Side-chain requirements of a minibinder against a bacterial 7-cyano-7-deazaguanine reductase

The site on this NADPH-dependent 7-cyano-7-deazaguanine reductase posed a problem of mixed chemistry. Nonpolar side chains lay among polar and acidic ones, both on a face of β-strands and along a helical tail, so a binder had to cover the former while accommodating the latter. All structures were modeled, and the effects on binding are computed estimates that have not been tested by experiment.

Target sequence: MTGKKNKPPARGNQPTLTLLGNQKTVQPETPKPDILETFPNPRPAREYTITFDCLEFTSLCPVTGQPDFATLTILYVPGDVCVESKSLKLYLGAYRNQGSFSETIVNQILDDLVAVLDPVSLGVQGKFSPRGGIGITVEATYPDLDDLADLDLLDDLFDDEEP

Starting binder sequence: MSDEDDEDESISIKRLRLILLLNIASRDLKKFFKKSGDPEIRRKYARQMRKAVEEVKSARDDEIDEVSEALEEFIEFLRRKLR

A model of the two together, with the target as the first chain:
Amino acid sequence: MTGKKNKPPARGNQPTLTLLGNQKTVQPETPKPDILETFPNPRPAREYTITFDCLEFTSLCPVTGQPDFATLTILYVPGDVCVESKSLKLYLGAYRNQGSFSETIVNQILDDLVAVLDPVSLGVQGKFSPRGGIGITVEATYPDLDDLADLDLLDDLFDDEEP
Amino acid sequence: MSDEDDEDESISIKRLRLILLLNIASRDLKKFFKKSGDPEIRRKYARQMRKAVEEVKSARDDEIDEVSEALEEFIEFLRRKLR
């Protein structure tokens, strides 16, 4: 009588098998903003800064193909959401085989994080190890510092309110 | 570990945080301008914001904390007006 257990054991029916999450999760090979995950900011009315110290960042030199090493620092003041730190680690690790200039990498990280987070403010600094006697530090901020001094941008806000 | 190495990295990060404070000030100033209709007041505080940007750009390492405190006071002033 016992047929098979009506329990479908063979279904491996741990579809919630978080283990299969690993099988469905491929280590990212290229950095894309959809790798980044977010969660709600627990204190959206509070101005606070989140800092990520990323001490082991690596990519490839676009000219020679040799590894580049850097310390990245990411600081931001969150808006409605915060970045989930494991997803950030996967996103940054996806640069490991990118042959890109330091300036491109820092600006790409800024742009992707801004697009995902819509933060009040964000800054990215990359301090790249020297090559041929030249070390490069690249910093990029959102919003741009020069835009903050632009009175025409402030006047545009007034015009939006006039009609 | 050399204290000099730690301080150089910390100073560079302090400058980045100072820029983040400018961005907060700019956001709050824009909200204040939407609330205030007086053009003279708007120009006064736009000029103050421009000066704050220049102070951040020219701040020496030993001035960073003072510039930061001044920005925080300006932000608190704007927030009081927004409440």

The 83-residue binder laid its first helix across the target's strands, while its second helix met the tail. Each design introduced substitutions into the parent, the best binder up to that point, and was compared with it.

(1) S12V was disfavored by the calculation. In the first helix, S12 had hydrogen-bonded to Q125 and E139 on the target's strands. Valine rested against both but had no hydroxyl to offer, which probably accounted for the penalty. The bond from binder N23 to target S121 and the packing of binder R17 on target L75 were also lost.

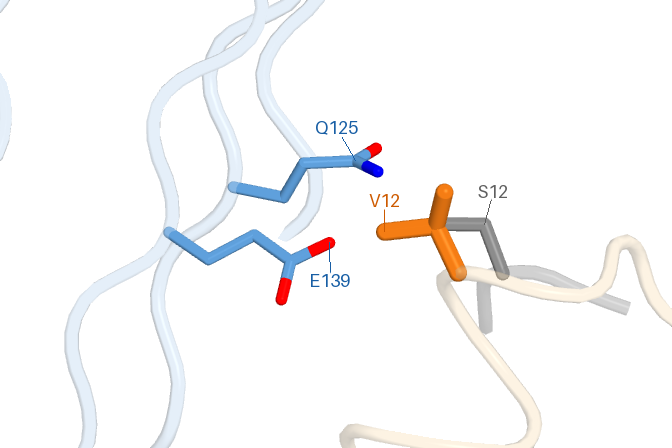
S12V beside target Q125 and E139, with the old side chain in gray, the new one in orange and target residues in blue. Dashes in these pictures mark polar contacts in a single prediction; the text goes by what most predictions agree on, which may be fewer bonds.

(2) F33L was predicted to be neutral. The phenylalanine, also in the first helix, had lain against L154 and F158 of the target's tail, whereas leucine only grazed target L153. That aromatic contact appeared to be dispensable.

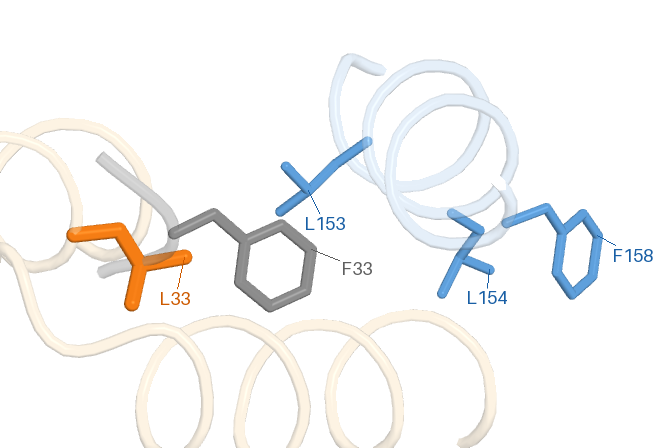
F33L with target L153, L154 and F158.

(3) I11P, K30H and E76A together left the prediction essentially unchanged. None of these positions, two in the first helix and one in the third, held a steady contact with the target before or after. Binder S12 lost its bond to target E139 without evident cost.

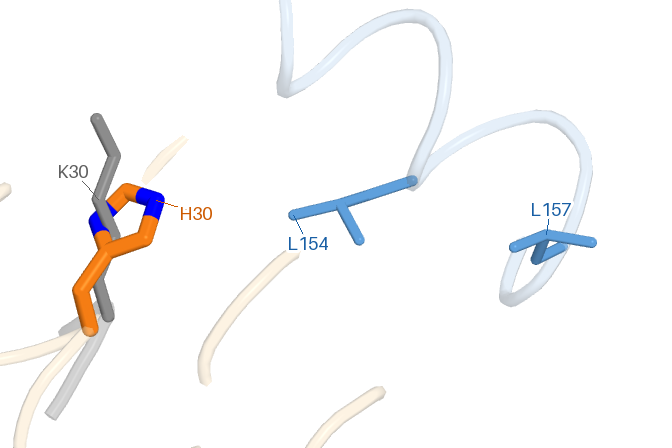
K30H with target L154 and L157.

(4) The combination of I24T, F33V and R42H was also neutral in the calculation. Isoleucine in the first helix had packed on target E47 and V77, but threonine merely brushed E47. V33 lost touch with the tail, while H42 in the second helix retained the arginine's contact with target F158. Binder N23 exchanged its bonds to target S121 and the Y142 backbone for one to the V120 backbone, and binder S12 released target E139. The parent was retained.

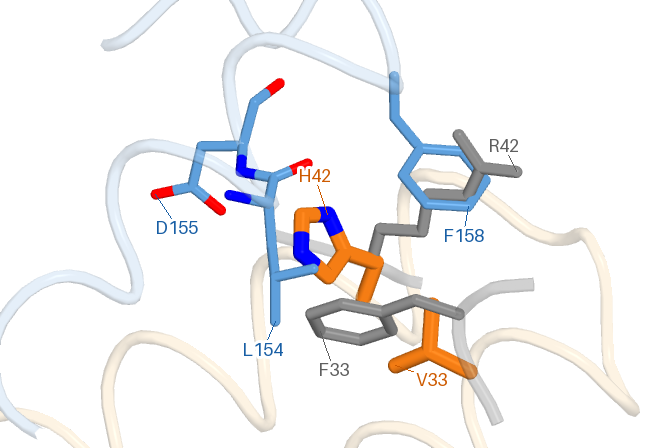
R42H and F33V with target L154, D155 and F158.

(5) S12T, I24V and F33Y were jointly predicted to make little difference. T12 packed on target Q125 in place of the serine's two hydrogen bonds, V24 preserved the contacts with target E47 and V77, and Y33 scarcely reached target F158. The contacts did not explain why these losses were tolerated.

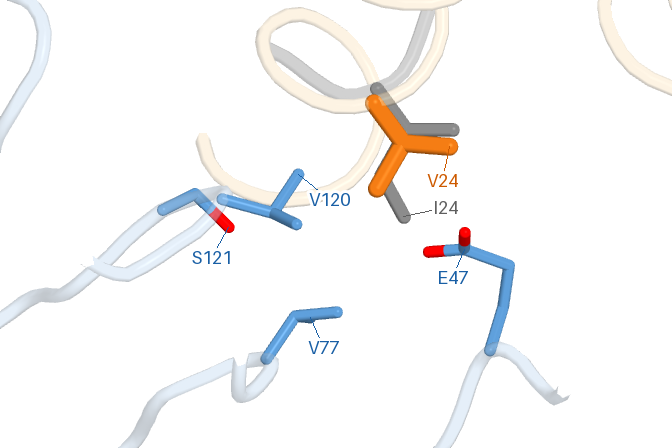
I24V with target E47, V77, V120 and S121.

(6) For R42L, the predicted effect was neutral. Arginine had leaned on target F158, and leucine found no steady partner, again suggesting that this end of the tail contributed little.

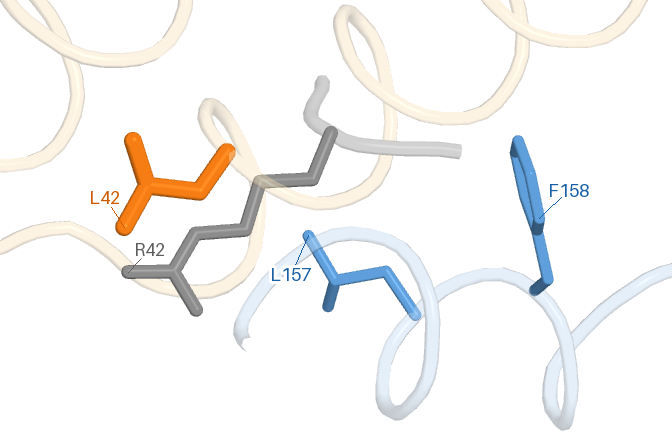
R42L with target L157 and F158.

(7) L20M was neither favored nor disfavored by the calculation. From the middle of the first helix, leucine had covered target L75, Y76, V77 and S121. Methionine traded V77 for T49 and kept the rest, as might be expected of a flexible nonpolar chain of similar size. Contacts from binder S12 to target E139 and from binder V53 to target A149 lapsed.

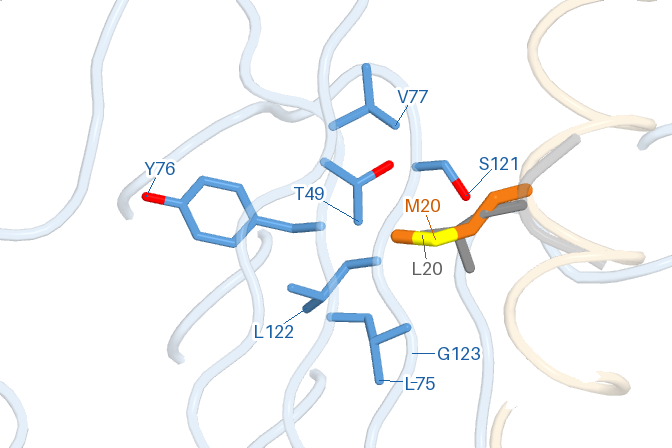
L20M among target T49, L75, Y76, V77, S121, L122 and G123.

(8) E9N produced no appreciable predicted change. Neither side chain engaged the target from this loop ahead of the first helix, so the starting binder remained the parent.

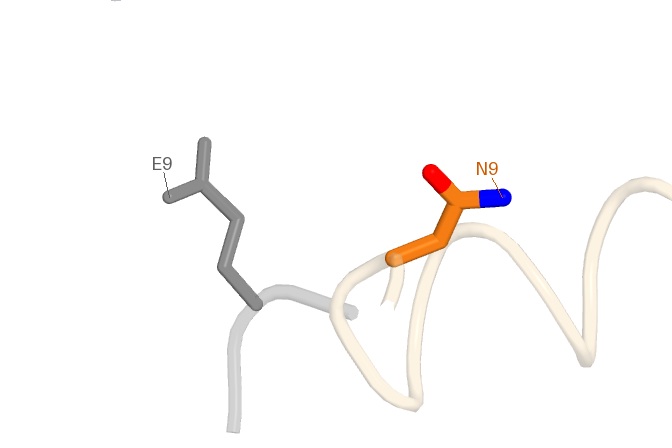
E9N, with the old binder laid onto the new pose and no target residue close enough to draw.

(9) N23Q, R42F and V53I together were predicted to be deleterious. In the parent, N23 had hydrogen-bonded to target S121 and the Y142 backbone, R42 had touched target F158, and V53 in the second helix had packed on target L148 and A149. The variant could not be placed reliably on the target. A longer amide might have fitted the asparagine's site poorly, but no single substitution could be held responsible.

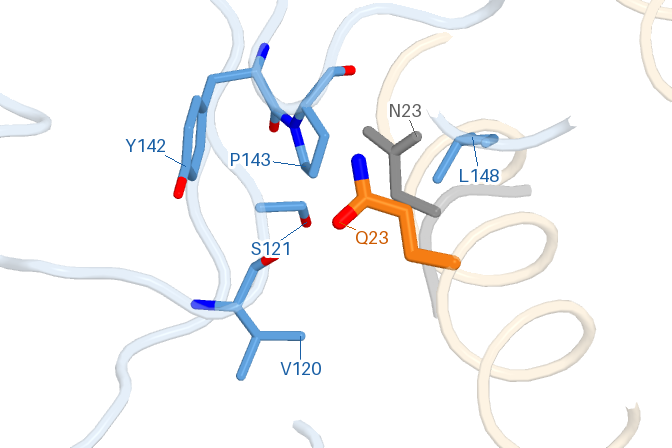
N23Q with target V120, S121, Y142, P143 and L148.

(10) V53L was favored by the calculation. Leucine kept the contact with target L148 and gave up A149, while binder M49, a helical turn away, came to rest on target L151. The longer side chain may have seated the second helix better against the leucines of the tail. This design became the parent.

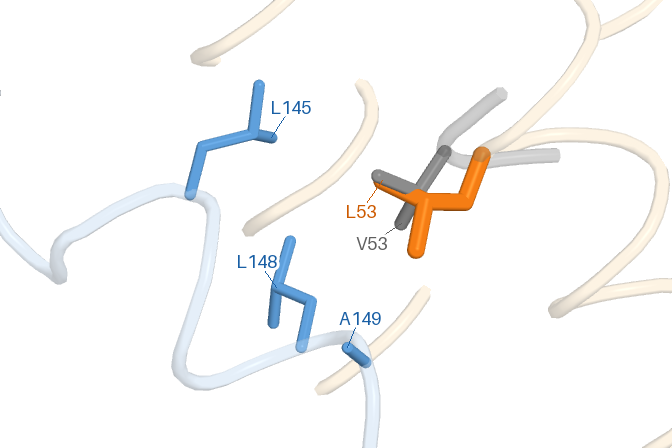
V53L with target L145, L148 and A149.

(11) S12T, L16V and D28A, made together, were strongly disfavored by the calculation. Within the parent's first helix, S12 had bonded to target Q125 and E139, L16 had packed on target L75, G123 and T141, and D28 had sat near the like charge of target E47. No dependable binding geometry emerged for the variant. Shortening the leucine while disturbing the serine could have loosened the hold on the strands, although the effects were not separable.

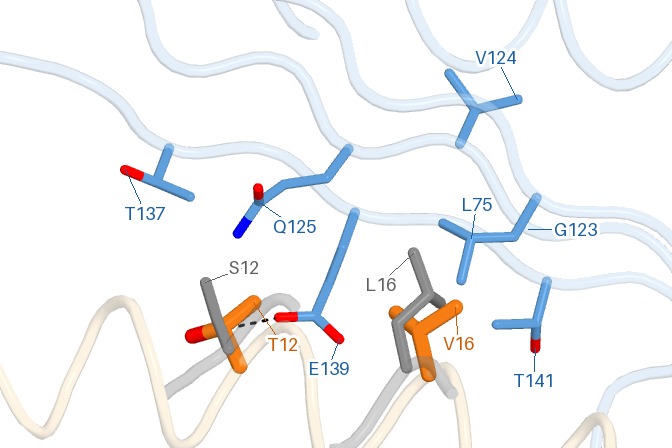
L16V and S12T with target L75, G123, V124, Q125, T137, E139 and T141.

(12) The set L20Q, M49Q and R79Y was predicted to be highly deleterious. L20 had covered target L75, Y76 and S121, M49 had packed on target L151, and R79 in the third helix had only skimmed target E47. The modeled complex was too uncertain to assign new contacts. Placing polar amides at two largely nonpolar contacts was a plausible, though unproven, cause.

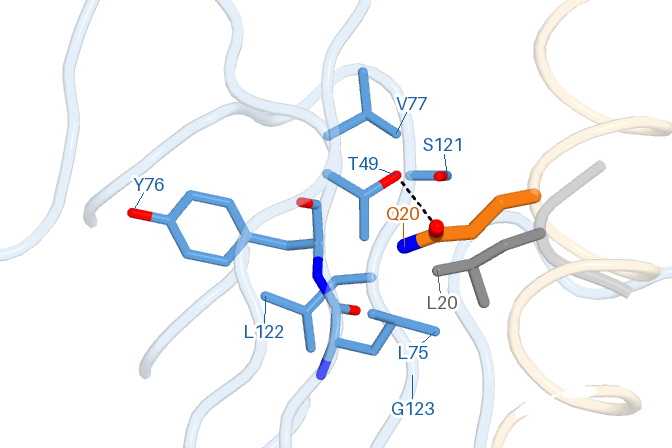
L20Q among target T49, L75, Y76, V77, S121, L122 and G123.

(13) S12T alone was disfavored by the calculation. Despite keeping a hydroxyl, threonine made neither of the serine's hydrogen bonds and hardly touched target Q125. Further along the helix, L20 shifted from target Y76 to L122, N23 lost its bond to target S121, and I24 left target E47. Like valine, threonine branches at the β-carbon, which may have displaced the helix. Its tolerance in design 5 suggested that the cost depended on the surrounding sequence.

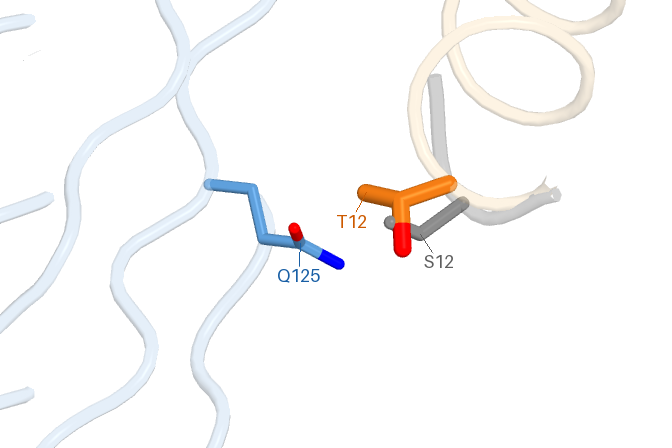
S12T beside target Q125, with the old binder laid onto the new pose.

(14) D28V was predicted to be strongly beneficial. Aspartate had held a negative charge close to E47 in a target loop, whereas valine packed against that residue. Binder K31 gained a salt bridge to E47 and a hydrogen bond to the target A45 backbone, and binder K57 paired with target D146, although binder L16 lost target G123. Relief of repulsion, together with the new packing, probably explained the gain. Alanine had also removed this charge in design 11, but its two companion substitutions could have masked any benefit. D28V was carried forward.

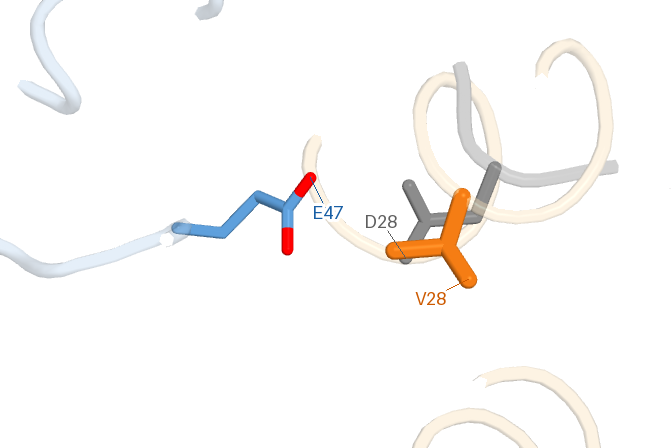
D28V beside target E47.

(15) The calculation was indifferent to S2P. Neither residue made steady contact with the target from the binder's N-terminal loop, and the substitution was not kept.

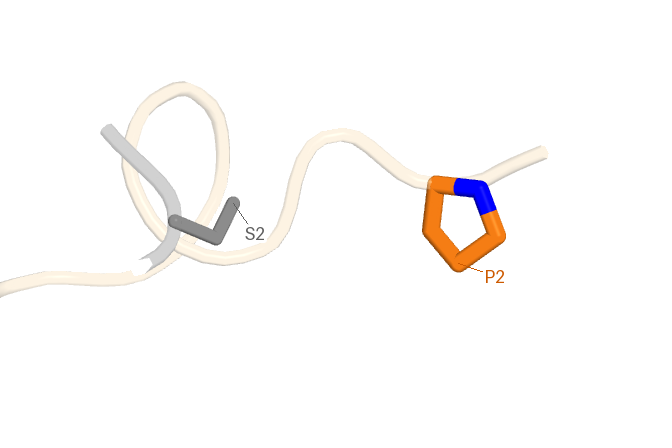
S2P, with the old binder laid onto the new pose and no target residue near enough to draw.

(16) E4P, K14R and R27H were collectively predicted to be beneficial. Position 4, in the N-terminal loop, and position 14, in the first helix, had no steady target partner in either form. H27 kept the arginine's packing on target E47 and V120 but lost the salt bridge to E47. Binder L20 also left target V77, and binder K31 lost its bond to the target A45 backbone. These contacts did not account for the improvement, and all three substitutions were retained without individual credit.

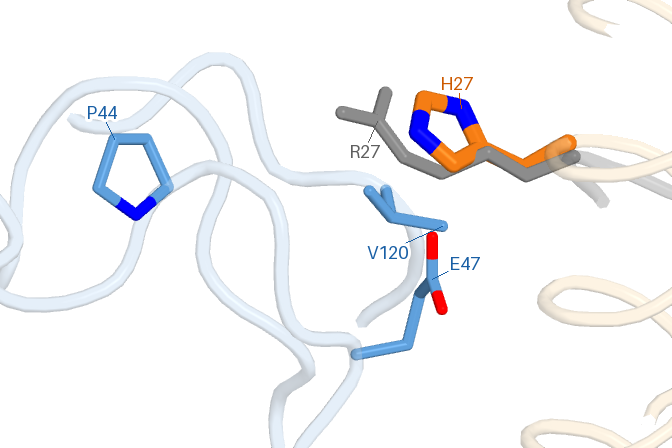
R27H with target P44, E47 and V120.

Design 16 was the best overall. It carried E4P, K14R, R27H, D28V and V53L, had a confidently modeled interface, and was strongly favored over the starting binder by the calculation.

Final binder sequence: MSDPDDEDESISIRRLRLILLLNIASHVLKKFFKKSGDPEIRRKYARQMRKALEEVKSARDDEIDEVSEALEEFIEFLRRKLR

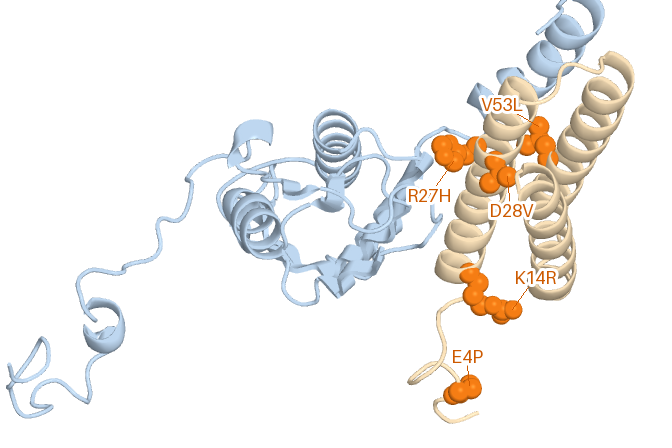
The final complex, with the target in pale blue, the binder in pale orange and side chains that differ from the start as orange spheres.

Taken together, the predictions favored a first helix that covered the target's strands with nonpolar side chains at binder positions 13, 16, 19, 20 and 24, with methionine tolerated at 20 and valine at 24. Hydrogen bonds bordered this patch, from binder S12 to target Q125 and E139, from R17 to target T51, and from N23 to target S121. Serine was preferred at position 12 over the β-branched valine and threonine. Near target E47, the models favored valine over an acid at binder position 28, with binder K31 and R79 supplying positive charge. Against the tail, they preferred leucine to valine at binder position 53, which joined binder L22 on target L148, while binder positions 33 and 42 were permissive. The clearest features to avoid were a carboxylate beside target E47 and branching at binder position 12. Shortening binder L16, lengthening N23 or making L20 and M49 polar also appeared risky, although each was examined only alongside other substitutions.